# Editing a nanobody against 2-dehydro-3-deoxy-phosphogluconate aldolase

The target is 2-dehydro-3-deoxy-phosphogluconate aldolase from Gammaproteobacteria.

Target sequence: MKNWKTSAEAILTTGPVVPVIVVNKLEHAVPMAKALVAGGVRVLEVTLRTACAMDAIRAIAKEVPEAIVGAGTVLNPQQLAEVTEAGAQFAISPGLTEPLLKAATEGTIPLIPGISTVSELMLGMDYGLKAFKFFPAEANGGTQKRCRRLPGRSLRYVSARPAASLRQTIVTIWR

Starting nanobody, numbered sequentially along the chain: EVQLVESGGGLVQAGGSLRLSCVASGITLEDKFTAWYRQPPGNERDWVATIYDEYTFYADSVKGRFTVSRDNAKNTLYLQMNSLEPEDTATYYCWDISDFIWGQGTLVTVSS

The two are predicted to dock like this:
Amino acid sequence: MKNWKTSAEAILTTGPVVPVIVVNKLEHAVPMAKALVAGGVRVLEVTLRTACAMDAIRAIAKEVPEAIVGAGTVLNPQQLAEVTEAGAQFAISPGLTEPLLKAATEGTIPLIPGISTVSELMLGMDYGLKAFKFFPAEANGGTQKRCRRLPGRSLRYVSARPAASLRQTIVTIWR
Amino acid sequence: EVQLVESGGGLVQAGGSLRLSCVASGITLEDKFTAWYRQPPGNERDWVATIYDEYTFYADSVKGRFTVSRDNAKNTLYLQMNSLEPEDTATYYCWDISDFIWGQGTLVTVSS
């Protein structure tokens, strides 16, 4: 995406892990971000599931400029626009829809959508996306085996590289 | 209910070693970002070390001397401190960054 200020791959490869952060109180946002950056973890995914999440993203973006703050649980184009305005440098969604994918191609920050099937991967690739967060597919043959090999709630990154099998191109586990 | 309790502090001579423990109750430390911080007398808390899953990170001032580890079966965070210096004198705190929970601290005094 030529409109994206930074590629999804560049963000995802900045460090060994991308923690998912749940900020329950706004005053925790900056101290948590500073502690993670001090520990060498610069890429931070703040989920939108709490009431202060948007303000937390704004505070981290302003007060911890060495952090690469992004938003998790982005569900629609309006939220994508809001987190971009708040200073998020990337967005992660639990799934994908064509409205969200279109909004991402028109926006200025990378979207890293969640996928669990090949069809979802193909849809994201049709919009020019190359990086995806893998979630285990429930309806796919062998899905339970893949679920058991992807432990915890750690961020997992999948590069949609051409010319490789699904197992070789989709599953990259960042811990 | 939910708490982190540090122990293992005390008085030690320069060059000595101590192992600090942080026992968690009411939460599970596995898959959490947890850290050791220290507060020298009259100063702010300084970061010492962080552990997440298999990844460990250290402040430059303690690299090669301190080791952070976790025992998931005991739900305990450890800090092994070797080659202690008087500048390591501080109250040491464990912090569950993920849940924003601090321990109450354990005092380490390194005498010259």
């Amino acid at each position: 995406m030529k409109n994206w200020k930074t590629s999804a791959e560049a963000i995802l490869t900045t460090g060994p892990v991308v923690p998912v952060i749940v900020v329950n109180k706004l005053e925790h946002a900056v101290p948590m971000a500073k502690a993670l950056v001090a520990g060498g973890v610069r890429v931070l995914e703040v989920t939108l599931r709490t009431a202060c999440a948007m303000d937390a993203i704004r505070a981290i973006a302003k007060e911890v400029p060495e952090a690469i703050v992004g938003a998790g649980t982005v569900l629609n184009p309006q939220q994508l626009a809001e987190v971009t305005e708040a200073g998020a440098q990337f967005a992660i969604s639990p799934g994908l829809t064509e409205p969200l994918l279109k909004a991402a191609t028109e926006g200025t920050i990378p979207l890293i959508p969640g996928i669990s099937t090949v069809s979802e991967l193909m849809l994201g690739m049709d919009y020019g996306l190359k990086a995806f967060k893998f979630f285990p597919a429930e309806a796919n043959g062998g899905t339970q085996k893949r679920c058991r090999r992807l432990p915890g709630r750690s961020l997992r990154y999948v590069s949609a590289r051409p010319a490789a099998s699904l197992r070789q191109t989709i599953v990259t586990i960042w811990r | 209910e939910v708490q982190l309790v540090e122990s293992g502090g005390g008085l030690v001579q320069a060059g000595g070693s101590l192992r600090l423990s942080c026992v968690a109750s009411g939460i599970t430390l596995e898959d959490k970002f947890t850290a050791w911080y220290r507060q020298p007398p009259g100063n702010e808390r300084d970061w010492v070390a962080t552990i997440y899953d298999e990844y460990t990170f250290y402040a430059d001032s303690v690299k090669g001397r301190f080791t952070v580890s976790r025992d998931n079966a005991k739900n305990t965070l450890y800090l092994q401190m070797n080659s202690l210096e008087p500048e390591d004198t501080a109250t040491y705190y464990c912090w569950d960054i993920s849940d924003f929970i601090w321990g109450q601290g354990t005092l380490v005094t390194v005498s010259s």

All structures and binding effects here are computed, and none are measured.

## D31->M and Y52->E

Do D31->M and Y52->E cost us any predicted binding? Yes, a great deal, so the starting nanobody remains our baseline.

Y52, in the binder's CDR2 loop, rests against target V17, while D31 in CDR1 has no lasting partner. Glutamate is probably a poor replacement for a ring beside valine, but the design cannot be placed reliably on the target, so its new contacts are unknown.

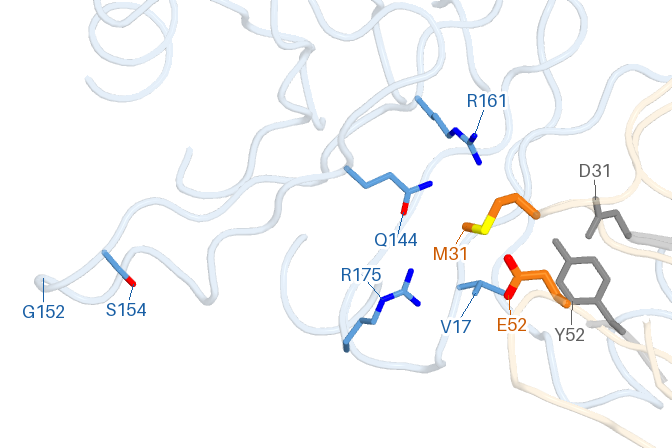
Y52->E and D31->M with target residues including V17 and R161; old side chains are gray, new ones orange and target residues blue. Each close-up shows one of several predicted models, with close polar atoms joined by dashes; some don't hold up in repeat predictions, and the text doesn't count them.

## D31->K and Y55->R

Is the design with D31->K and Y55->R predicted to enhance affinity, reduce it or be neutral? To reduce it sharply, and we keep neither edit.

CDR2's Y55 lies against P16 and V17 in a target loop. Arginine may suit that nonpolar patch poorly, though both edits add positive charge and no clear binding position emerges to separate their effects.

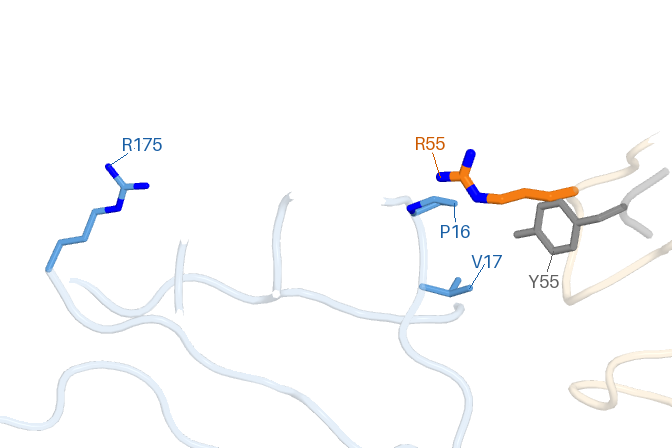
Y55->R with target P16, V17 and R175.

## F33->Y and D53->G

Suppose we introduce F33->Y and D53->G: is binding predicted to drop? Yes, steeply, and the baseline stands.

CDR1's F33 meets target P19 on a strand and L36 on a helix; CDR2's D53 makes no consistent contact. The edited complex is uncertain. Tyrosine might bury a hydroxyl without a partner, or glycine might loosen CDR2.

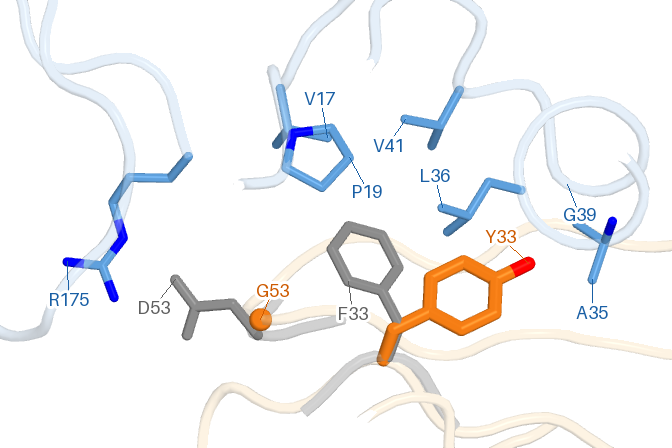
F33->Y and D53->G overlaid on the baseline pose, with target residues including P19 and L36.

## F33->I and Y55->R

Is there a predicted binding cost to F33->I with Y55->R? Yes, a clear one, though milder than the earlier losses. Both are dropped.

The binder gives up the rings that cover target P19 and L36, and P16 and V17. Isoleucine stays hydrophobic but has a different shape. Without a dependable model, the contacts cannot explain why Y55->R fares less badly in this pairing.

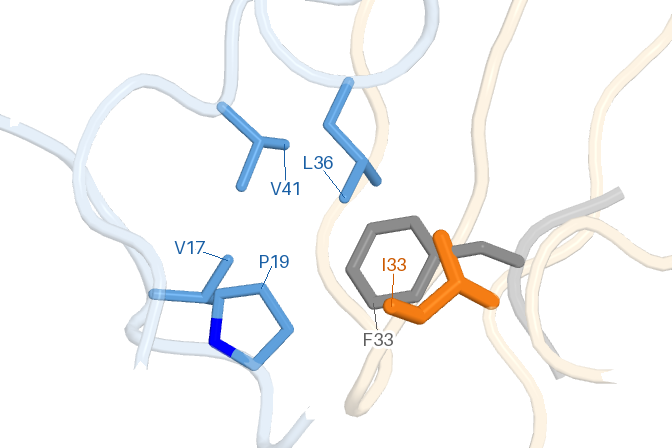
F33->I with target V17, P19, L36 and V41.

## Y52->D and Y55->T

How should we classify Y52->D with Y55->T: affinity-enhancing, affinity-reducing or neutral? Strongly affinity-reducing in the prediction, so the baseline is unchanged.

Both binder tyrosines touch target V17, and Y55 also reaches P16. Short polar replacements probably leave this hydrophobic loop uncovered, although where the design would sit is unresolved.

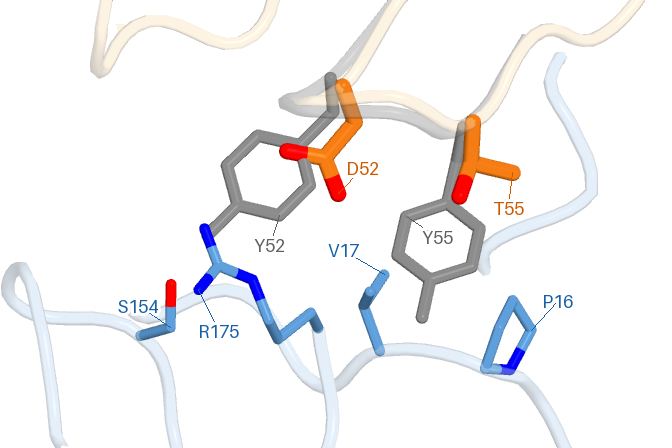
Y52->D and Y55->T overlaid on the baseline pose, with target residues including P16 and V17.

## F33->Y and Y55->E

If we make F33->Y and Y55->E, is binding expected to fall? Yes, a long way, and neither edit stays.

One edit brings a hydroxyl to the position facing target P19 and L36, and the other a charge to the position facing P16 and V17. Either could be costly to pull out of water, but there is no trustworthy structure to check.

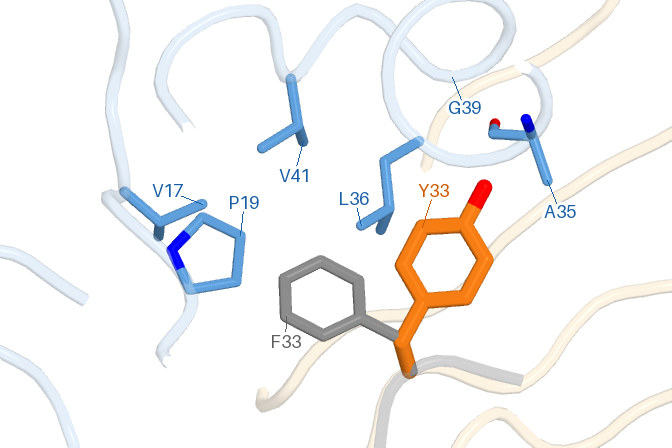
F33->Y overlaid on the baseline pose, with target residues including V17, P19 and L36.

## D53->R and F57->H

Do D53->R and F57->H cost us anything in modelled binding? No, they bring a large gain and become the new baseline.

Binder R53 now grazes target V158 and S159, where aspartate had no regular partner. Also in CDR2, F57 covered target P16, G39 and V41, while the smaller H57 keeps only G39. The nanobody shifts: its Y55 leaves target V17, settles against V41 and hydrogen-bonds to the backbone of G39.

Glycine has no side chain to shield its backbone, and a smaller ring at 57 may let Y55 reach it. Still, neither edit is tested alone, so the gain belongs to the pair.

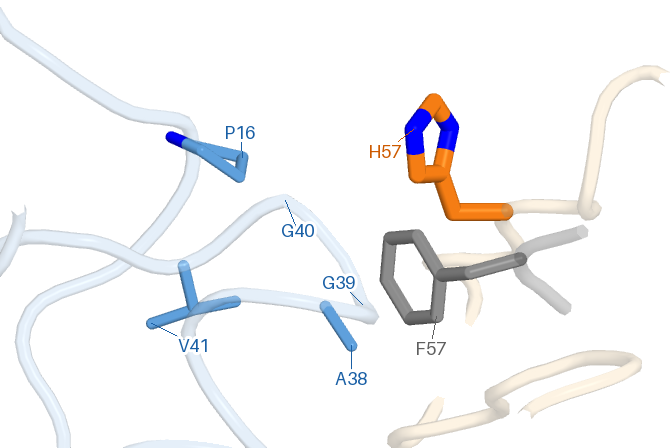
F57->H with target P16, A38, G39, G40 and V41.

## R53->A and F100->I

Does R53->A with F100->I raise, lower or preserve predicted affinity? It lowers it greatly, so R53 and F100 stay.

F100 in the binder's CDR3 spans H28, P31 and M32 on the target helix. Isoleucine may lack the breadth to do this, and alanine gives up arginine's reach toward target V158 and S159. The resulting arrangement is too uncertain to assign blame.

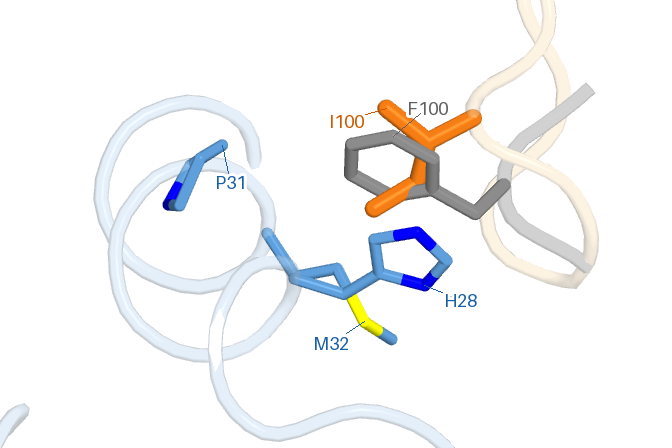
F100->I overlaid on the baseline pose, with target H28, P31 and M32.

## R53->G and I97->A

Assume R53->G and I97->A go in: is binding predicted to drop? Yes, heavily, and we discard both.

CDR3's I97 nestles against target M32, A35 and L36. Alanine would likely leave a gap there, while glycine removes the side chain near target V158 and S159. The model offers no convincing placement.

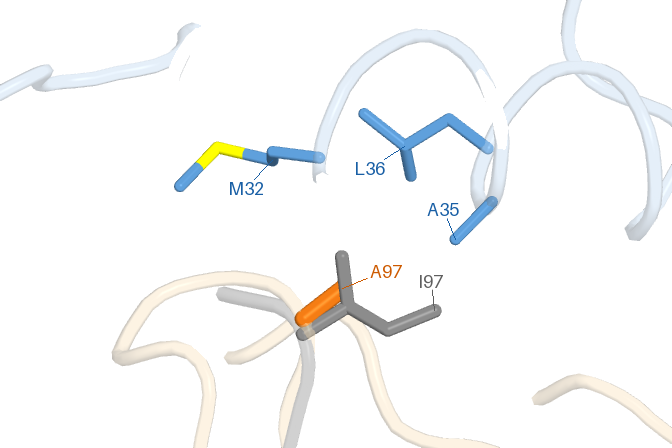
I97->A with target M32, A35 and L36.

## D31->E and Y52->N

Do we lose predicted binding with D31->E and Y52->N? Yes, a lot, and the baseline holds.

Binder Y52 leans on target V17 and A160, whereas N52 only skims V17. E31 loses the faint contacts D31 makes with target R161 and A163. The nanobody shifts and brings Y55 against target G39, but this apparently cannot make up for the lost contacts.

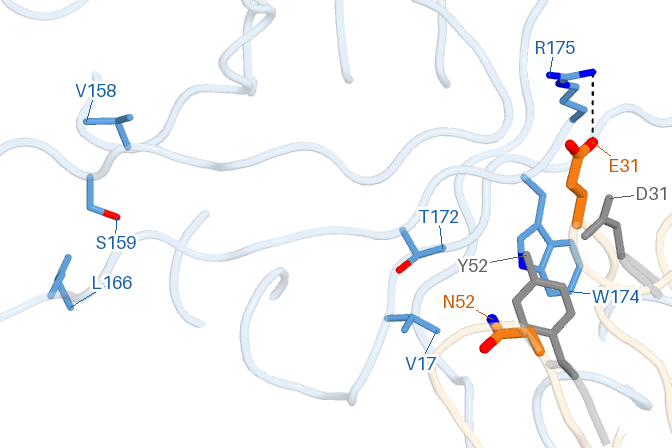
D31->E and Y52->N with target residues including V17, V158 and S159.

## T50->N and F100->Q

Is T50->N with F100->Q affinity-enhancing, affinity-reducing or neutral? It is predicted to be strongly reducing, and we set it aside.

CDR2's T50 only brushes target G39, while F100 covers target H28, P31 and M32. Trading that ring for a flexible polar amide seems the likelier problem, though the new contacts cannot be determined.

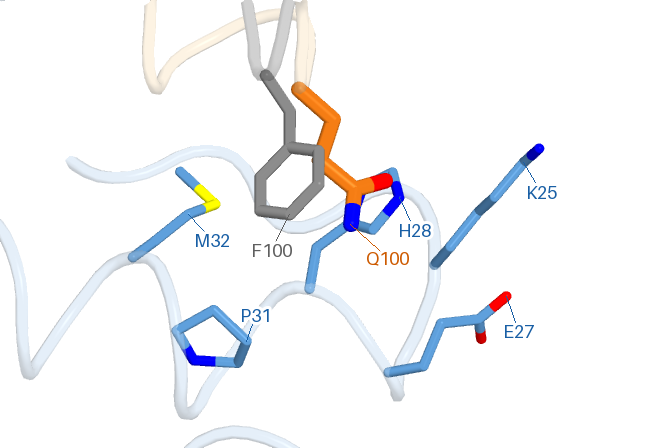
F100->Q overlaid on the baseline pose, with target residues including H28, P31 and M32.

## I97->M and F100->Y

With I97->M and F100->Y in place, is binding expected to weaken? Yes, severely, so neither is carried forward.

These look like gentle edits, yet the design has no well-defined position on the target. The original binder pair lines the target helix from H28 to L36. That fit may be too exacting for flexible methionine or an extra hydroxyl.

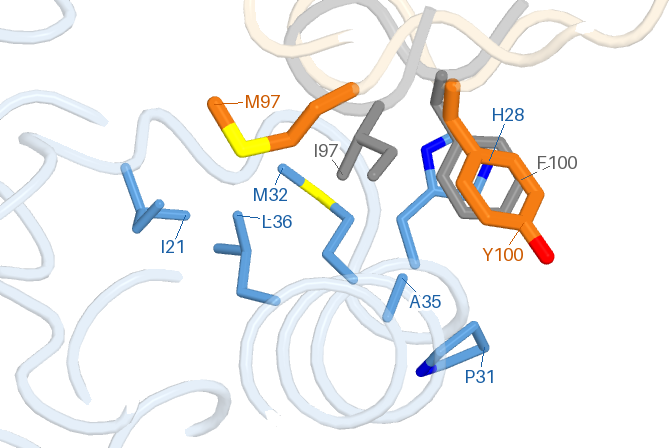
I97->M and F100->Y overlaid on the baseline pose, with target residues including H28, M32 and L36.

## F33->L and R53->E

Do F33->L and R53->E carry a predicted binding cost? Yes, a large one, and we keep the baseline.

Binder F33 reaches target V17, P19, L36 and A160; L33 retains only L36. As the nanobody shifts, its Y52 picks up target P19, and E53 lightly meets P151 instead of V158 and S159. Lost ring coverage, charge reversal or both could be responsible.

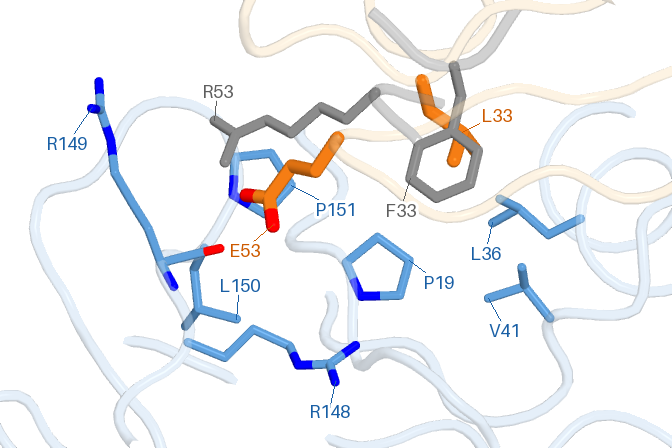
R53->E and F33->L with target residues including P19, L36 and P151.

## Y52->V and F100->H

Is Y52->V with F100->H better, worse or neutral for computed affinity? Far worse, so both are dropped.

Valine is probably too short to replace binder Y52 against target V17 and A160. Histidine keeps a ring at the position facing target H28, P31 and M32, but a smaller, more polar one. No reliable complex is available to test either idea.

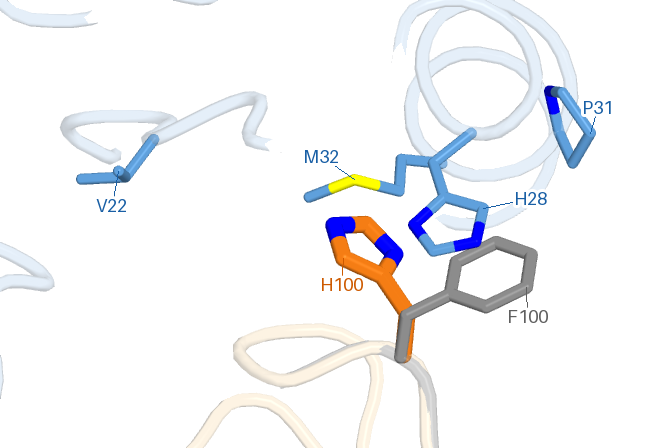
F100->H overlaid on the baseline pose, with target V22, H28, P31 and M32.

## D31->N and W95->F

Suppose we add D31->N and W95->F: is binding predicted to drop? No, it is predicted to rise, and both edits join the baseline.

CDR3's W95 touches target P31 and A35; the smaller F95 keeps A35. Neutral N31 grazes target L166 in place of R161 and A163, and binder I97 loses target M32. These contacts do not explain the gain, and neither edit can be credited alone.

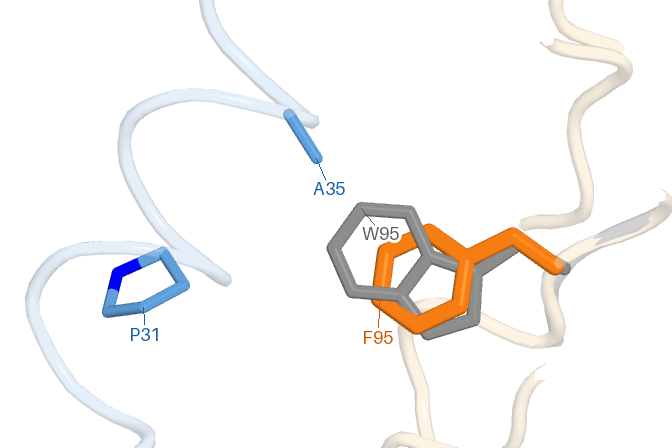
W95->F with target P31 and A35.

## What this target wants from a binder

The best design carries D31->N, D53->R, F57->H and W95->F. It is predicted to bind far better than the start, with a confidently modelled interface.

Final sequence: EVQLVESGGGLVQAGGSLRLSCVASGITLENKFTAWYRQPPGNERDWVATIYREYTHYADSVKGRFTVSRDNAKNTLYLQMNSLEPEDTATYYCFDISDFIWGQGTLVTVSS

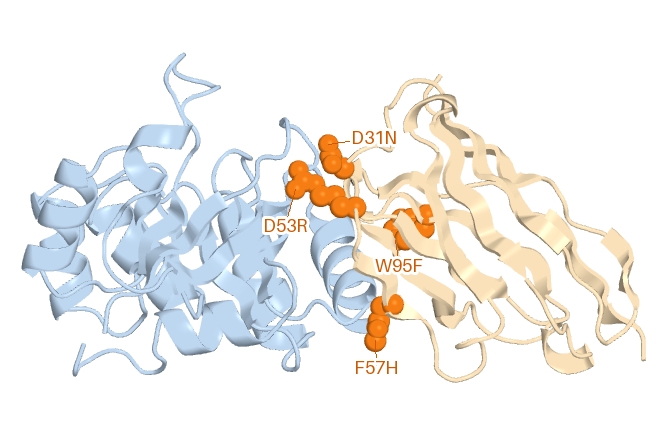
The final complex, with the target pale blue, the binder pale orange and the side chains that differ from the start as orange spheres.

The predictions favor a largely hydrophobic, aromatic binding face. Along the target helix, binder F100 covers H28, P31 and M32, F95 meets A35, I97 meets A35 and L36, and framework W47 lies against A38 and G39. Binder F33 bridges target V17, P19 and L36. Phenylalanine is favored at 33 and 100, and branched isoleucine at 97; W47 is never varied.

In CDR2, the predictions favor histidine at 57 paired with arginine at 53, and tyrosine at 55, which touches target P16 and V41 and hydrogen-bonds to the G39 backbone. They also favor keeping binder Y52: it is not among the final design's main contacts, but every design replacing it fares much worse.

Designs that shrink or add polarity to binder positions 33, 52, 55, 97 or 100 are disfavored, while smaller rings at 57 and 95 appear in the improved designs. Because every edit comes paired with another, these preferences for single positions remain inferences.